The target was the twitching motility protein PilT from Pseudomonadota, possibly a single domain of it. Its site combined a helical face, including L110, H232 and R235, with a strand around F227 and loops bearing L188 and M189. The binder was a nanobody, numbered sequentially here. All structures and outcomes came from computational prediction, and none was tested experimentally.

Target: MITATFRFYEELNDFLARPQRRRAFSCACPPGATAKHMIEALGVPHTEVELILVNGESVSFNRPLANGDRVAVYPKFEALDIQPLLRVRERPLRVMRFIADAHLGGLAPLLRLAGFDTLYDNHYPDADIEALAVAQQRIVLTRDRELLKRRSITHGCYIRALRPREQLREVFERLDLAGSAQPFRLCLMCNAPLRRIAKEEVGTRAPDGVLQRHNLFVTCDVCQRVFWEGSHWRRMRALMDSMAAAPDQSG

Starting nanobody: EVQLQASGGGLVQAGGSLRLSCAASGRTISDYDTAWFRQAPGKEREFVTAIDGDGGSTSYTDSVKGRFTISRDNAKNTVYLEMNSLKPEDTAVYYCATWPSLEDVLDYDEDYYLYWGQGTQVTVSS

The first variant combined P100I and V105T in CDR3. P100 had rested on target G106, L110 and P164, while V105 had no stable partner. The pair outperformed the start in silico and became the parent. I100 kept the proline's partners, and T105 formed a backbone hydrogen bond to target R235. Either that bond or a less constrained loop may have helped.

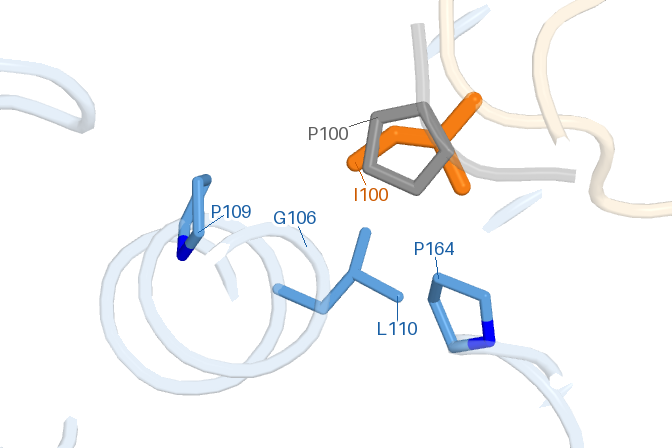
P100I is shown with target G106, P109, L110 and P164, the old side chain gray, the new one orange and target residues blue. Only one of the repeated predictions is pictured each time, with dashes for its possible hydrogen bonds; the text follows the consensus of the predictions, so the two can differ.

R27T and Y32W in CDR1 came with L106V in CDR3. R27 had packed against target G105, while Y32 and L106 only grazed target G106 and R235, respectively. The modelled interaction got weaker, and the parent stayed. T27 and W32 scarcely reached the target, binder V106 lost contact, and the T105 backbone bond disappeared. Shortening residue 27 may have contributed.

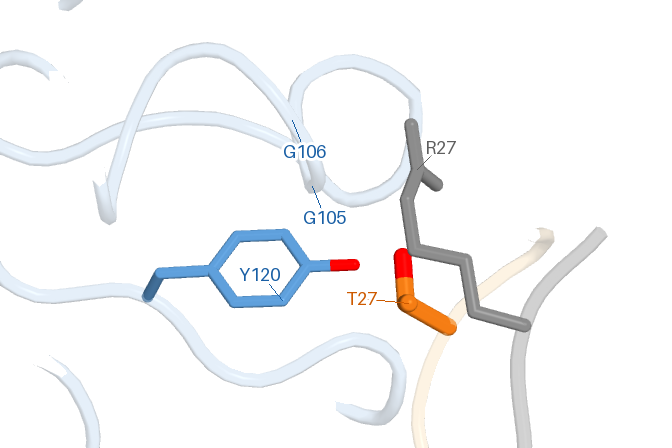
R27T is shown near target G105, G106 and Y120.

S57T changed a CDR2 residue with no lasting contact, and L114Y replaced a CDR3 leucine lying against target H232. This variant underperformed badly in silico and was dropped. T57 remained unengaged, while Y114 packed on target L188, F227 and H232 and hydrogen-bonded to the histidine. The T105 backbone bond was lost, but the contacts did not readily explain so large a decline.

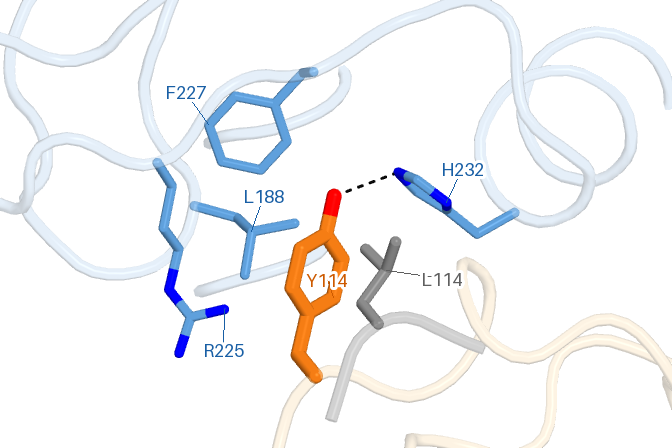
L114Y is shown with target L188, R225, F227 and H232.

Next came I100P, Y112F and L114F, all in CDR3. I100 had touched target G106, L110 and P164, Y112 had covered S231, H232 and R235, and L114 had met H232. Together the substitutions were predicted to weaken binding greatly and were discarded. P100 lacked the G106 contact, F112 kept the tyrosine's partners, and F114 reached target L188, F227, W228 and H232. Both aromatics tried at 114 had reached L188, which binder W99 already touched, suggesting crowding.

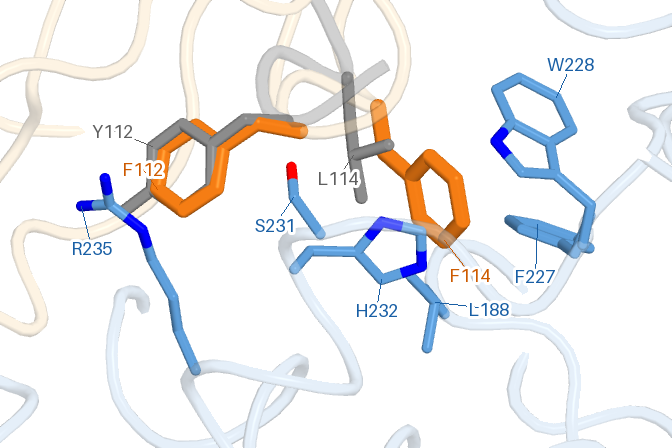
Y112F and L114F are shown with target L188, F227, W228, S231, H232 and R235.

E103L and D107L replaced CDR3 acids that each formed a salt bridge with target R235. E103 also made a backbone hydrogen bond to target R165, and D107 bonded to S231. The exchange was expected to hurt severely, so both acids stayed. No reliable pose emerged, plausibly because leucines could not balance the arginine's charge.

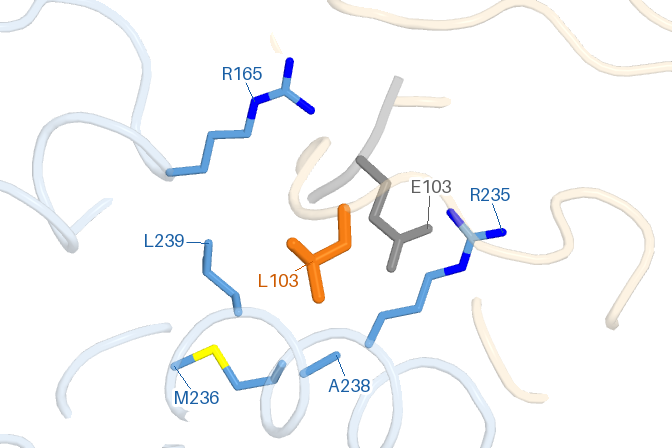
E103L, laid onto the parent's pose, is shown with target R165, R235, M236, A238 and L239.

D31V in CDR1 was paired with Y115H in CDR3, where the original residues touched target P164 and M189, respectively. The modelled interaction became much weaker, and neither was kept. V31 met target G106 instead, and H115 stayed on M189, while binder L102 and T105 lost contacts with R235. A smaller, more polar ring may have suited the methionine less well.

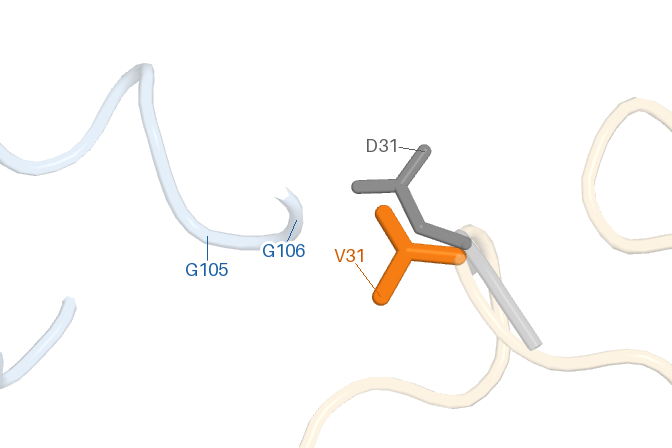
D31V is shown near target G105 and G106, with the old binder laid onto the new pose.

Y112Q and L114M altered the tyrosine lying across target S231, H232 and R235 and the leucine beside H232. The variant fell far short of the parent in silico and was set aside. It could not be placed confidently on the target. Flexible side chains may have been poor replacements for a flat ring and a branched leucine.

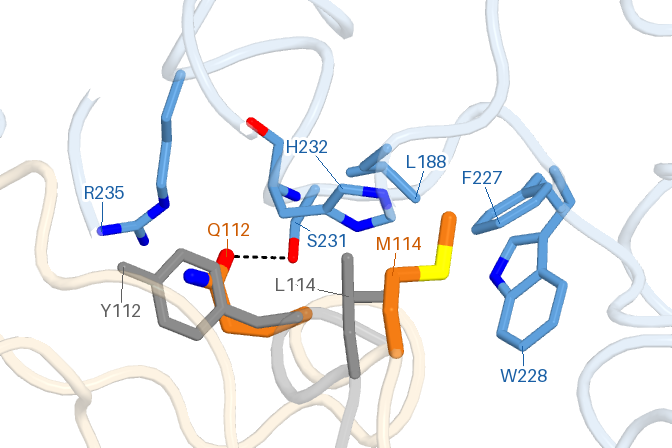
Y112Q and L114M are shown with target L188, F227, W228, S231, H232 and R235.

W99A was then combined with L114Y. In CDR3, W99 had leaned on target L188, and L114 on H232. This pair was predicted to strengthen binding and became the parent. A99 only brushed H232, but Y114 packed against target F227, W228 and H232 and hydrogen-bonded to the W228 backbone. Binder I100 gained a backbone bond to H232. Since the same tyrosine had fared poorly alongside W99 and T57, removing the tryptophan probably gave it room to settle.

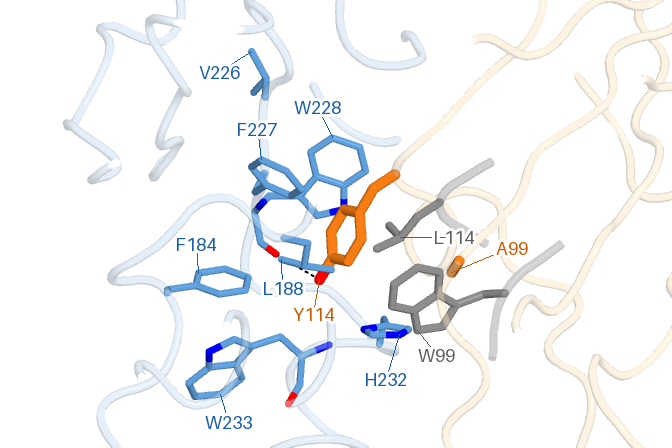
L114Y and W99A are shown with target F184, L188, V226, F227, W228, H232 and W233.

A99W and I100L followed. A99 had made little contact, whereas I100 packed on target G106, P109 and L110 and bonded through its backbone to H232. The variant underperformed by a wide margin in silico and was not retained. W99 reached target L188 and M189, but L100 held only P109. This fitted a conflict between bulky residues at 99 and 114, although leucine's different branching could also have mattered.

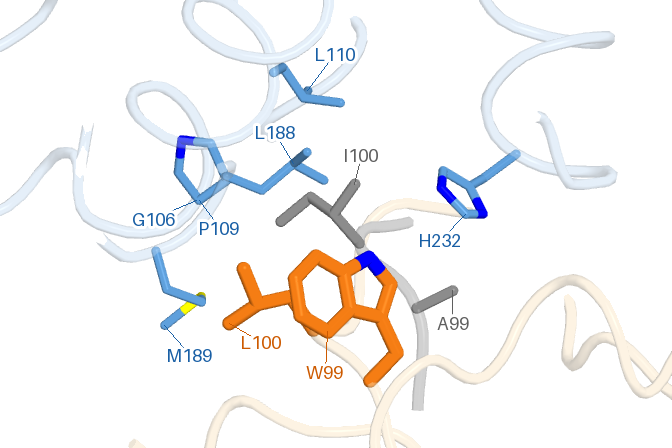
I100L and A99W are shown with target G106, P109, L110, L188, M189 and H232.

L106V and Y114P changed a leucine grazing target R235 and the tyrosine seated against F227, W228 and H232. Predicted binding weakened sharply, leaving the parent in place. Binder V106 had no steady partner, P114 barely reached target R225 and F227, and the salt bridge from binder E103 to R235 was lost. Proline offered neither the ring surface nor the hydroxyl, and probably distorted the loop.

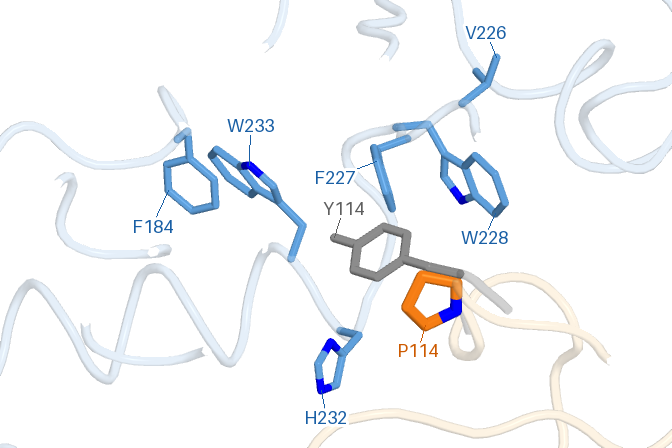
Y114P is shown with target F184, V226, F227, W228, H232 and W233.

Another variant carried A99L, T105E and Y114I. A99 had brushed target H232, T105 had made a backbone bond to R235, and Y114 had engaged F227, W228 and H232. The combination was expected to hurt substantially and was abandoned. The prediction gave no dependable pose. Renewed bulk at 99 and loss of the ring at 114 were plausible causes, inseparable from the added charge.

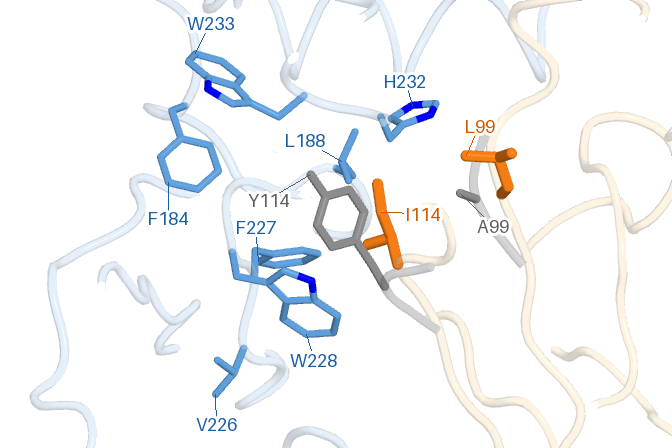
Y114I and A99L are shown with target F184, L188, V226, F227, W228, H232 and W233.

I100S and Y112H replaced the isoleucine on target G106, P109 and L110 and the tyrosine against H232. The modelled interaction got far weaker, and the parent was retained. The binder's placement became uncertain, perhaps because the smaller polar residues provided too little nonpolar surface.

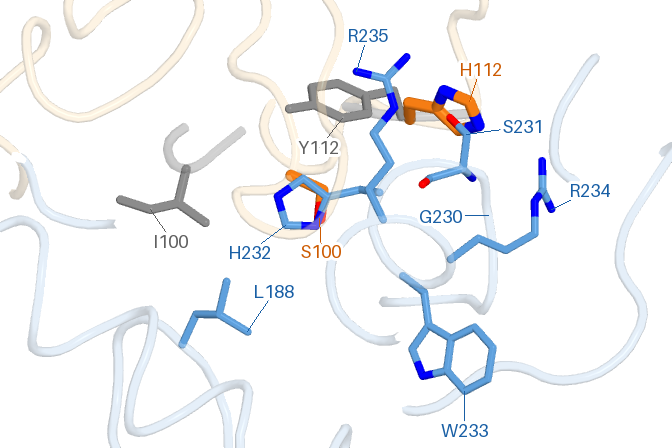
Y112H and I100S, laid onto the parent's pose, are shown with target L188, G230, S231, H232, W233, R234 and R235.

Y32W, L106V and Y115W were introduced together. Y32 had lightly touched target P109 and M189, L106 had grazed R235, and Y115 had packed on M189 and R225. The variant outperformed the parent in silico and replaced it. W32 packed on target L188 and M189, W115 covered both along with R225 and F227, and binder V106 remained peripheral. The larger rings probably buried this hydrophobic patch more fully. W32 had not reached it when tried with W99 present, so its value likely depended on context.

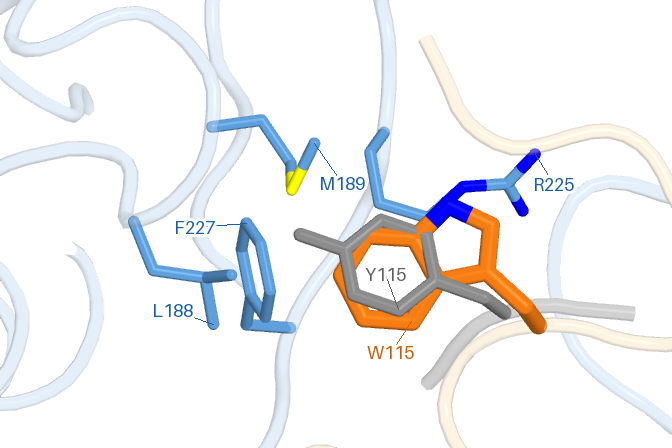
Y115W is shown with target L188, M189, R225 and F227.

D54E in CDR2 accompanied L102R in CDR3. D54 had formed a salt bridge with target R165, and L102 had nestled against H232, R235 and M236. The pair was predicted to weaken binding and was not carried forward. E54 lost the bridge, while R102 kept only its packing on R235 and sat close to the like-charged R165. Both changes appeared to worsen the electrostatic match.

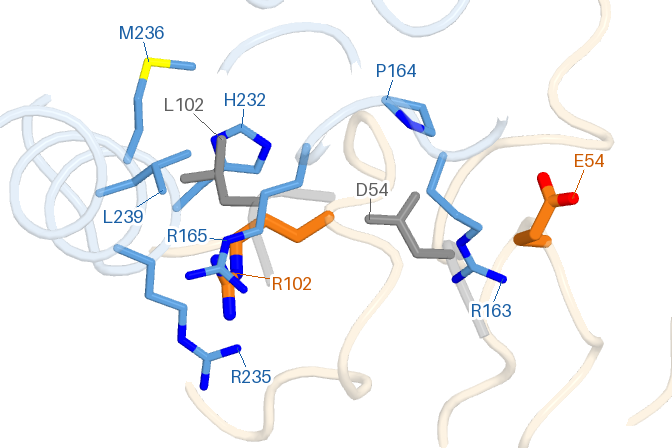
L102R and D54E are shown with target R163, P164, R165, H232, R235, M236 and L239.

The best design carried Y32W, W99A, P100I, V105T, L106V, L114Y and Y115W. It far outperformed the start in silico, with a confidently predicted interface.

Final nanobody: EVQLQASGGGLVQAGGSLRLSCAASGRTISDWDTAWFRQAPGKEREFVTAIDGDGGSTSYTDSVKGRFTISRDNAKNTVYLEMNSLKPEDTAVYYCATAISLEDTVDYDEDYYYWWGQGTQVTVSS

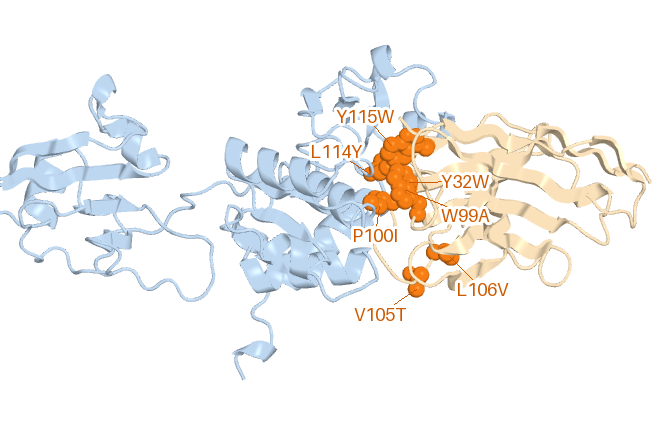
The final complex is shown with the target pale blue, the binder pale orange and the side chains that differ from the start as orange spheres.

The predictions favored an interface carried mostly by CDR3, with aromatic packing beside acidic contacts, though no substitution was tested alone. Binder Y114 suited target F227, W228 and H232 when residue 99 was small. Tryptophans at binder positions 32 and 115 covered target L188 and M189, and Y112 lay against S231 and H232. Aliphatic side chains served the helices, with binder I100 on target P109 and L110, and binder L102 on H232 and M236.

The target's arginines were matched by acids: binder E103 and D107 at R235, D54 and D104 at R165, and D109 and D111 at R213, although 104, 109 and 111 were never varied. The predictions argued against replacing the acids at 103 and 107 with hydrophobic residues, placing positive charge near target R165, pairing a bulky residue 99 with an aromatic 114, or giving up the rings of Y112 and Y114 for smaller side chains.